# Antibody Fv mutations against a Brucella winged helix-turn-helix transcriptional regulator

Target sequence: MTIHHNYSELNENALSTARFLVGFANPTRLRILSRLLDGECSVGDMAEWLNISQSALSQHLAKLRELQLVATRRHRQTIFYSAASPHIELLLSTLNGLRLPKADIQDINIGAYPRHA

Starting Fv, with its heavy chain (HC) and light chain (LC) each numbered sequentially: VH: DVQLQESGPSLVKPSQTLSLTCSVTGDSITRGYWSWIRKFPGNRLEYMGYVRSGGVTYYNPSLKSRISITRDTSKNQYYLDLNSVTTEDTATYYCANLRRNYWGQGTLVTVSA VL: DIVLTQSPATLSVTPGNSVSLSCRASQSIGLFLHWYQQKSHESPRLLIKYVSQSLSGIPSRFRGRGRGTRFRLSINSVETEDFGMYFCQQRDLKTATFGGGTKLEIK

Predicted starting complex, target first:
């Protein structure tokens, strides 16, 4: 009996799916998205919490805005970021359940993603 | 060991305002979504709304004109005010943070003349 | 507004038998469906999030499945501690809605 379940929706939406996943394919962006599930956060507070330069943070936030994973709100001279997709928590919850092996930068190319700072 | 504890009057007269306090220990309310849920005598649950960082709120449309949820971060407490209550507002009221799976023990509030 | 309809309203079962509880959404909610248990005089307890992701410490006899508008919670070999109310919940970033509940009681 042939199972009729294939990944036809995923295949038809492969470009959108891959772009969505790019938002998560970085340790800093994973931390940003996880923090934003608790509510909005200013750029200054986020840079301090992550212990990275505002220049490096700005590049990550620009990518997340481009991917429509975050939204902004301005209050006077402060910009606040918030999560803009309900799929963020679902994906992070799923990934957290996978129990992936600990990464060693020398053994796996995940941590070789270029960083600005 | 995070604890949420509801407090307030157990009896409220119709047309008055029902006011409850949720006291949170073991975690800060400055971040996250801090909610009120109620359970009616028939065991139906109703999500009432939340307050989050910056004092931003969401209210169930069925309650929108009557409900206010506020917080005091210096006391680590958040509050429910439900105006113009009727006997149909008799319920057990819970404070909760659903994403973090925190629940208070609930407090029964009876609305009766 | 999203309405969650649970059935049956009451389900009587002899311990050791298996049951399946139903939750239907008025429109597609994807995988944003969660299951709670509430025993007498206790607060609701989250069992399963996102249809099928069991929380730590939840017995493996609890299993969820579904997507879109139709969801089920299965309890294999019901134990006496499982009796009580079961609620489905739709939740996203901004809103939450509960179903009407299913009472699981001893036959």
């Amino acid at each position: 009996m042939t199972i009729h379940h294939n990944y036809s929706e995923l295949n038809e939406n492969a470009l959108s799916t891959a772009r969505f996943l790019v938002g998560f394919a970085n340790p800093t962006r994973l931390r940003i998205l996880s923090r934003l599930l608790d509510g909005e956060c200013s750029v200054g507070d986020m840079a301090e919490w992550l212990n990275i330069s505002q220049s490096a943070l700005s590049q990550h936030l620009a990518k997340l805005r481009e991917l429509q994973l975050v939204a902004t709100r301005r209050h006077r001279q402060t910009i606040f970021y918030s999560a803009a997709s309900p799929h963020i928590e679902l994906l992070l919850s799923t990934l957290n359940g996978l129990r992936l092996p600990k990464a060693d930068i020398q053994d796996i190319n995940i941590g070789a993603y270029p960083r600005h700072a | 060991d995070v604890q949420l504890q509801e407090s307030g009057p157990s009896l409220v007269k119709p047309s008055q305002t029902l006011s409850l306090t949720c006291s949170v220990t073991g975690d800060s309310i400055t971040r996250g979504y801090w909610s009120w849920i109620r359970k009616f005598p028939g065991n139906r649950l109703e999500y009432m709304g939340y307050v989050r960082s910056g004092g931003v709120t969401y209210y169930n449309p069925s309650l929108k004109s009557r409900i206010s949820i506020t917080r005091d971060t210096s006391k680590n407490q958040y509050y429910l005010d439900l105006n113009s209550v009727t006997t149909e507002d008799t319920a057990t009221y819970y404070c909760a943070n659903l994403r973090r799976n925190y629940w208070g023990q609930g407090t029964l509030v009876t609305v009766s003349a | 507004d999203i309405v969650l309809t649970q059935s049956p309203a009451t389900l009587s079962v002899t311990p050791g038998n298996s049951v399946s509880l139903s939750c239907r959404a008025s429109q597609s909610i994807g995988l944003f469906l969660h299951w709670y248990q509430q025993k007498s005089h206790e607060s609701p307890r989250l069992l399963i999030k996102y249809v099928s992701q069991s929380l730590s410490g939840i017995p493996s006899r609890f299993r969820g499945r579904g997507r879109g508008t139709r969801f089920r919670l299965s309890i294999n070999s019901v134990e006496t501690e499982d009796f009580g109310m079961y609620f489905c919940q739709q939740r996203d970033l901004k809103t939450a809605t509960f179903g009407g509940g299913t009472k699981l009681e001893i036959k």

All structures and binding outcomes below are computational estimates, and none has been measured.

## The E89–S93 helix and the R35–E40 segment

Step 1 made LC Y50R + R91K, and the variant's predicted hold on the target was far looser than the starting design's. LC Y50, in CDR-L2, had hydrogen-bonded to target E89 and rested against E89, L90 and S93, whereas LC R91 had only grazed E89. The variant could not be placed with confidence. Losing the ring was a plausible cause, since arginine offers leucine a poorer nonpolar surface.

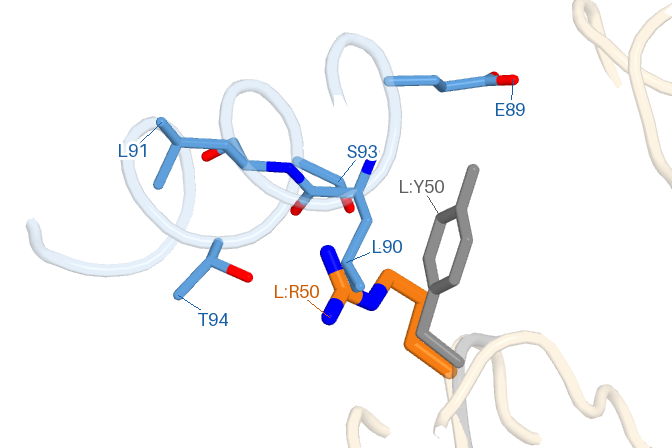
LC Y50R overlaid on the earlier pose near target E89, L90 and S93, with the old side chain gray, the new one orange and target residues blue. Here and below, any dashes link polar atoms that lie close in one sampled model; only those that persist from model to model count as bonds in the text.

In step 2, predicted affinity after HC R31D + R99Y fell sharply. HC R31 had lain against the like-charged target R35. HC R99, in CDR-H3, had formed salt bridges with target D38 and E89 and a hydrogen bond to the L37 backbone. No reliable pose emerged, but tyrosine cannot supply those salt bridges, which probably outweighed any relief of repulsion at R35.

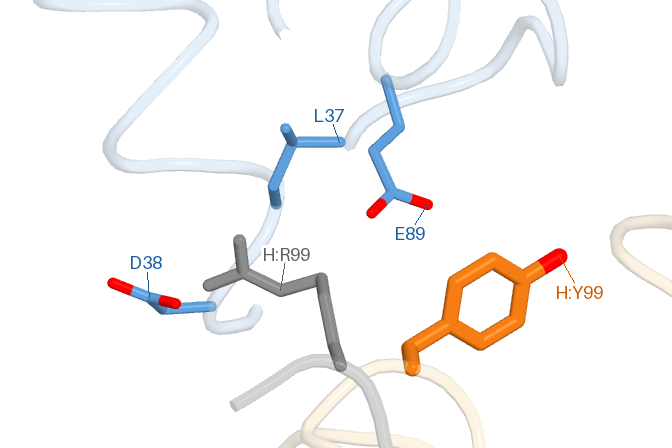
HC R99Y with target L37, D38 and E89.

When step 3 introduced LC Y50F, modelled binding improved, and the variant became the running best. The hydrogen bond to target E89 disappeared, but the ring stayed against E89, L90 and S93, and HC Y33 gained contact with target G39. The site apparently suited a plain nonpolar ring, perhaps because the hydroxyl's bond did not repay the cost of shedding water.

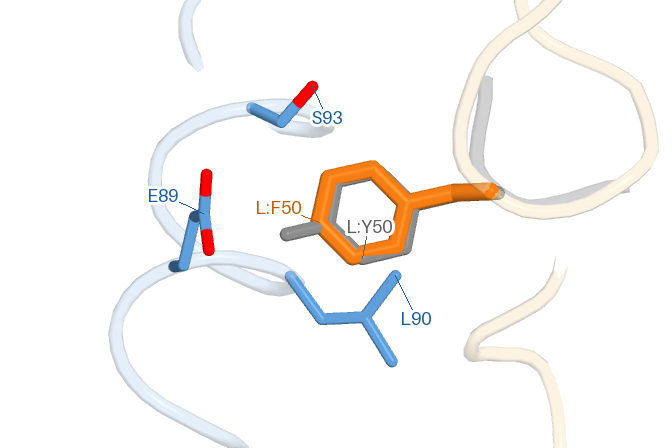
LC Y50F with target E89, L90 and S93.

Step 4, HC R52F + HC S53V + LC K49T, was predicted to reduce affinity. In CDR-H2, HC F52 traded a salt bridge with target E40 for contact with G39, while HC V53 only brushed D38–E40. LC T49, like the lysine before it, hardly reached target S93. HC Y33 lost its contacts with target D38 and G39, and LC Q53 fitted less closely against S93. Greasy side chains may have suited this acidic loop poorly, although no mutation was tested alone.

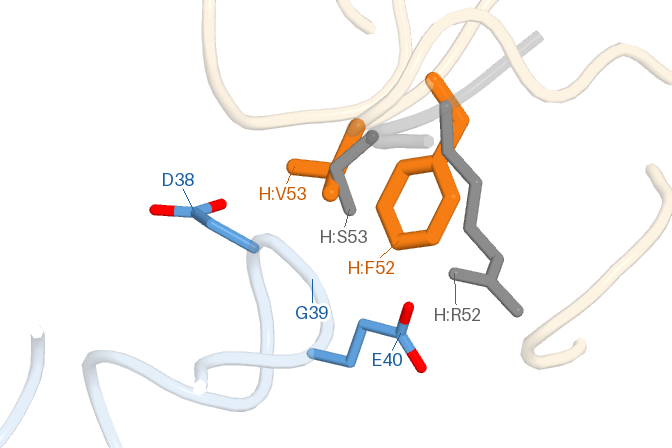
HC R52F + S53V with target D38, G39 and E40.

With HC G32E + LC F50K in step 5, the modelled interaction was severely undermined. HC G32 had made a backbone-to-backbone hydrogen bond with target D38, and LC F50 had covered L90. The resulting complex was too uncertain to read. An acid crowded beside D38, or a charge in place of the ring, could each have been responsible.

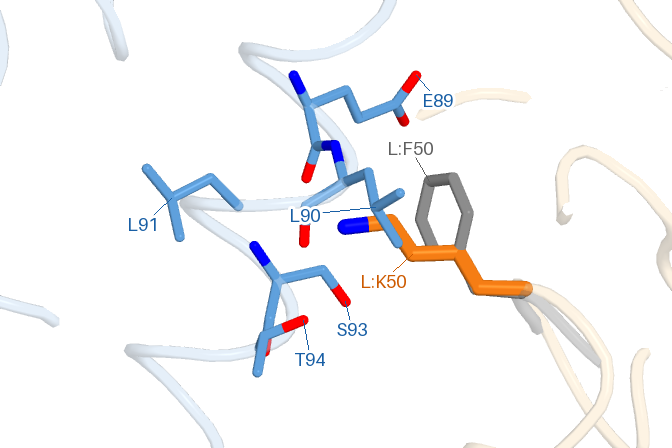
LC F50K overlaid on the earlier pose near target E89, L90 and S93.

## The light-chain face from A83 to T94

Step 6 tested LC Q53I + L93I, whose predicted grip was looser than that of the running best. LC I53 still touched target S93 but could not make glutamine's hydrogen bonds to S93 and T94. In CDR-L3, LC I93 met target A84, S85 and P86, where leucine had just skimmed A83. HC Y33 again lost D38 and G39. The added contact seemingly failed to offset the missing polar bonds.

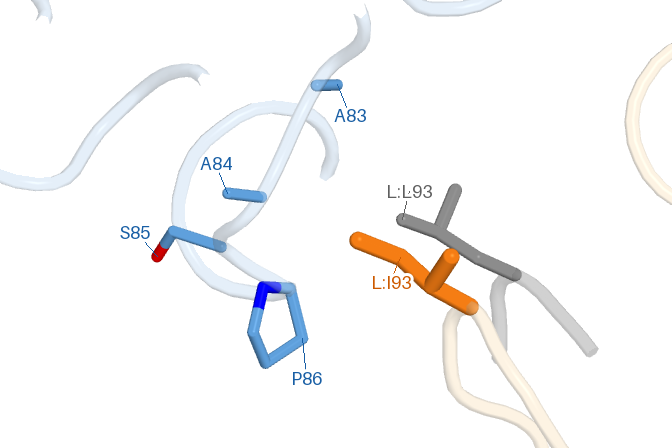
LC L93I with target A83, A84, S85 and P86.

In step 7, computed affinity after LC L93W was about the same, so the running best was kept. Tryptophan spread across target A83, S85 and P86, while HC Y33 lost contact with D38 and G39. More bulk at this position brought no evident net gain.

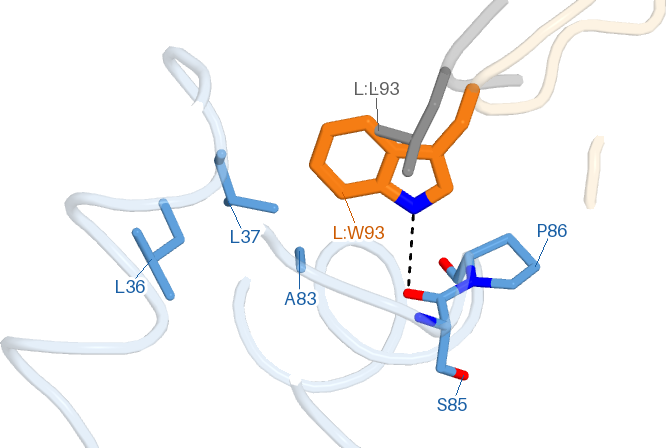
LC L93W with target L36, L37, A83, S85 and P86.

When step 8 introduced HC T30K + LC F50Y, predicted binding weakened. Neither residue at HC 30 had a lasting contact with the target. LC Y50 recovered its hydrogen bond to target E89, LC L93 gained S85 and P86, and HC Y33 lost D38. The result agreed with step 3 in favoring phenylalanine, though an effect of the lysine could not be excluded.

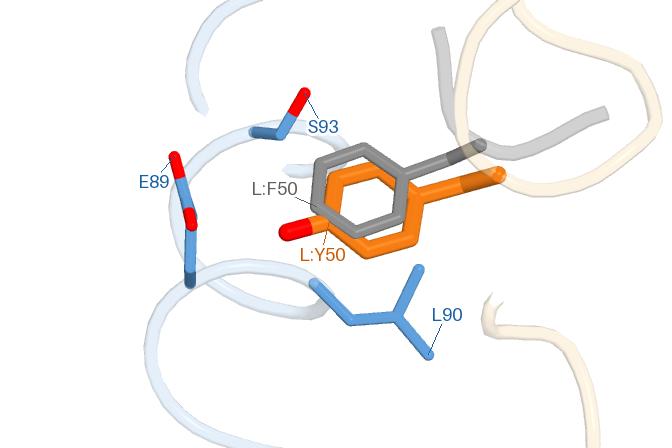
LC F50Y with target E89, L90 and S93.

Step 9, LC F32W + F50W + Q53T, was a strongly affinity-reducing change in the model. LC F32, in CDR-L1, had nestled against target P86, H87 and L90, while LC F50 shared L90 and LC Q53 bonded to S93 and T94. No dependable binding geometry was found. The larger rings may have crowded the helix, and threonine may have been too short to replace glutamine.

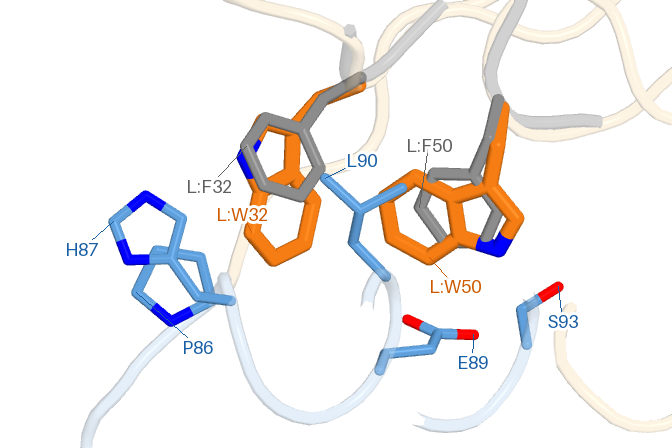
LC F32W + F50W overlaid on the earlier pose near target P86, H87, E89, L90 and S93.

## The central contacts and their margins

With HC R99Q + HC R100F + LC F50W in step 10, the predicted interaction was badly disrupted. HC R99 had engaged target L37 and E89, HC R100 had formed a salt bridge with D38, and LC F50 had lain along the helix. The variant's position was unresolved. Removing both CDR-H3 charges from an acidic patch was a likely cause, but the tryptophan could also have contributed.

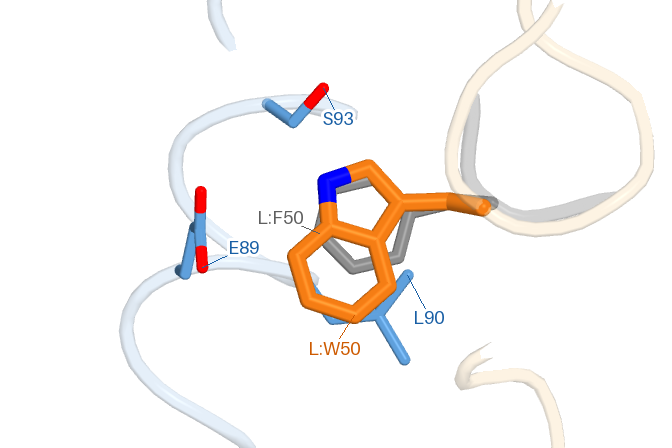
LC F50W overlaid on the earlier pose near target E89, L90 and S93.

Step 11 combined HC G54R + LC G30E, giving a firmer predicted hold and a new running best. Neither glycine had made steady contact. HC R54 now lay against target F80, despite the nearby positive charge of R73, and LC E30 touched and hydrogen-bonded to H87. LC L93 gained target P86, while HC Y33 lost D38. Both new side chains extended the interface, so the benefit could not be assigned to either.

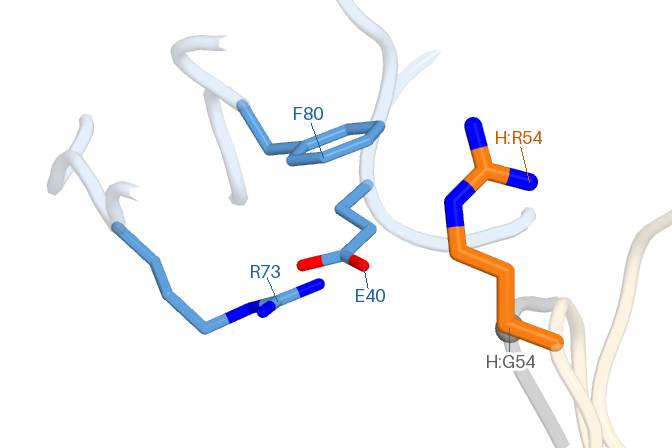
HC G54R with target E40, R73 and F80.

In step 12, expected affinity after HC G32T + LC F32T + LC F50L dropped steeply. These mutations added a branched side chain at the backbone bond to target D38 and removed both rings around L90. The model offered no trustworthy arrangement, but the smaller LC residues presumably covered the helix less well.

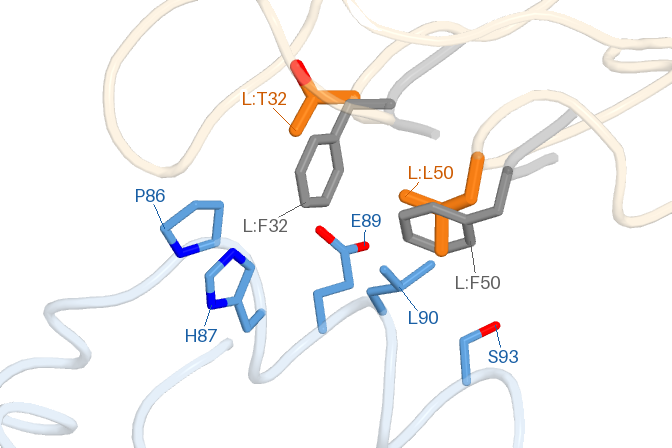
LC F50L + F32T with target P86, H87, E89, L90 and S93.

When step 13 introduced HC V56R, modelled binding was essentially unchanged, and the mutation was not kept. Valine had made no persistent contact, whereas arginine reached target R73. Repulsion between the like charges may have cancelled the value of that contact.

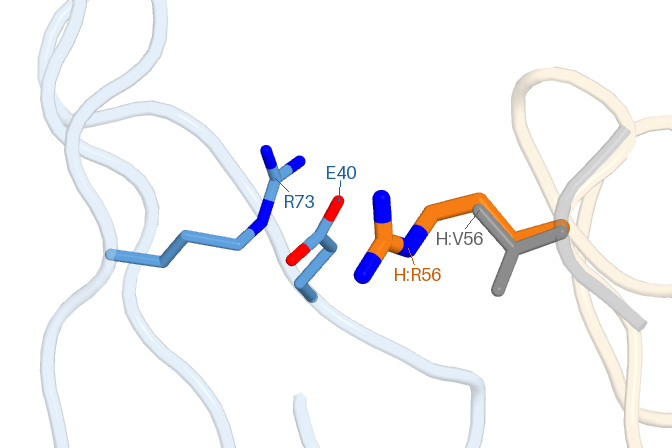
HC V56R with target E40 and R73.

Step 14, HC Y33F, was predicted to be affinity-neutral and was not carried forward. Tyrosine had lightly touched target L37, D38 and G39, and phenylalanine settled against G39. The hydroxyl appeared to matter little.

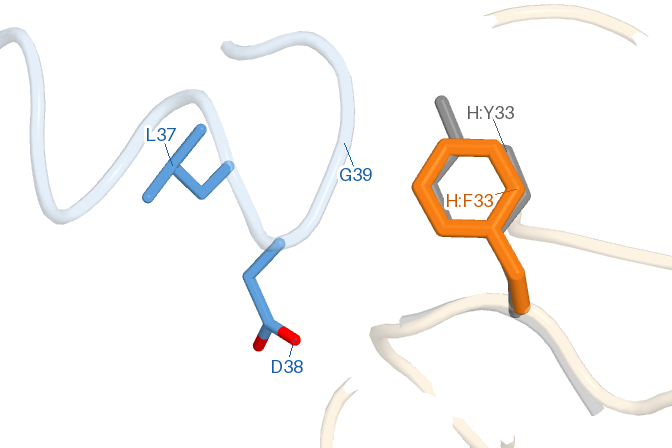
HC Y33F with target L37, D38 and G39.

With LC F32I + R91K in step 15, the computed interaction was undermined. LC I32 kept target P86 but lost H87 and L90. LC R91 had by then formed a salt bridge with target E89, which lysine scarcely reached. LC L93 gained target A84. Both substituted positions thus lost contacts, and either could have explained the decline.

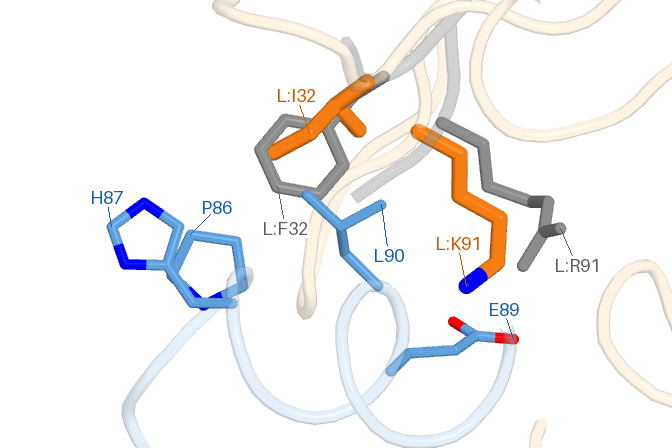
LC F32I + R91K with target P86, H87, E89 and L90.

Step 16 made HC R31L + R52D + S53N, and the predicted hold was firmer, making this the running best. HC L31 kept the contact with target R35 without the charge repulsion. HC N53 met G39 and hydrogen-bonded to the backbone of E40, which serine had only grazed. HC D52 made no stable contact, but the arginine it replaced had already lost its salt bridge to E40. HC R54 gained contact with target E40, and LC L93 shifted from P86 to L37 and E89. Reduced repulsion and the new hydrogen bond were plausible contributors, though neither was isolated.

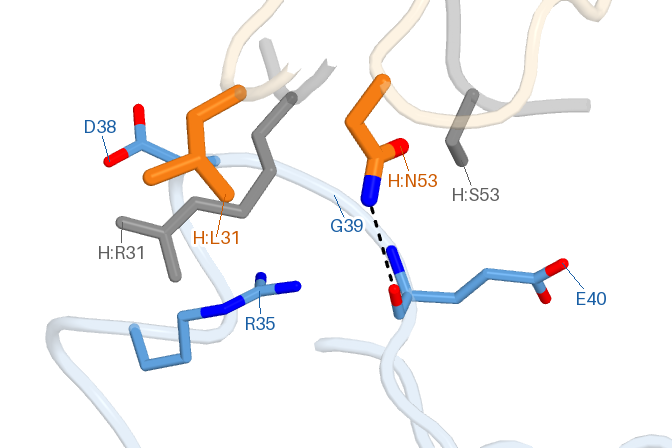
HC R31L + S53N with target R35, D38, G39 and E40.

## The resulting interface

The best design overall came from step 16 and carried HC R31L + R52D + S53N + G54R and LC G30E + Y50F. It had a confidently modelled interface and was predicted to bind far better than the start.

Its sequence: VH: DVQLQESGPSLVKPSQTLSLTCSVTGDSITLGYWSWIRKFPGNRLEYMGYVDNRGVTYYNPSLKSRISITRDTSKNQYYLDLNSVTTEDTATYYCANLRRNYWGQGTLVTVSA VL: DIVLTQSPATLSVTPGNSVSLSCRASQSIELFLHWYQQKSHESPRLLIKFVSQSLSGIPSRFRGRGRGTRFRLSINSVETEDFGMYFCQQRDLKTATFGGGTKLEIK

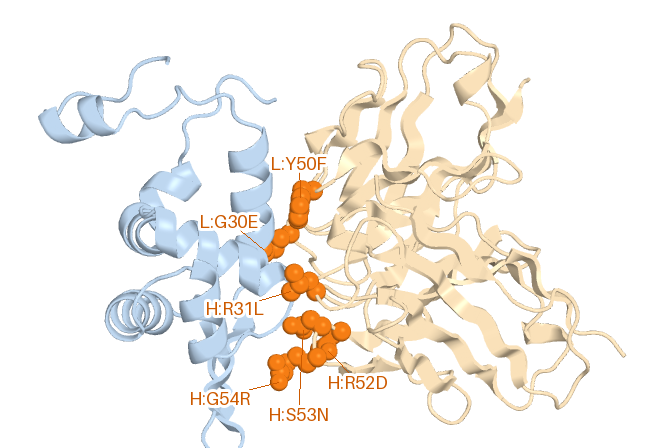
The whole final complex, with the target pale blue, the binder pale orange and side chains that differ from the start as orange spheres.

## What the target wants from a binder

On the target's P86–T94 stretch, the predictions favored phenylalanines at LC 32 and LC 50 around L90, alongside LC L31. They also favored polar partners at the margins: LC E30 for H87 and LC Q53 for S93 and T94. Only the preference for phenylalanine over tyrosine at LC 50 was shown by a single mutation.

For the target's acidic residues, the favored design placed arginines at HC 99 and HC 100 against D38, at LC 91 against E89, at HC 54 against E40 and at framework position LC 67 against E9. It kept glycine at HC 32 for the backbone bond to D38, with an uncharged HC L31 beside R35 and HC N53 bonding to the E40 backbone.

The predictions disfavored combinations that removed CDR-H3 arginines, gave HC 32 a side chain, or made either LC ring larger, aliphatic, polar or charged. Tryptophan at LC 93, arginine at HC 56 and phenylalanine at HC 33 were tolerated but offered no predicted gain.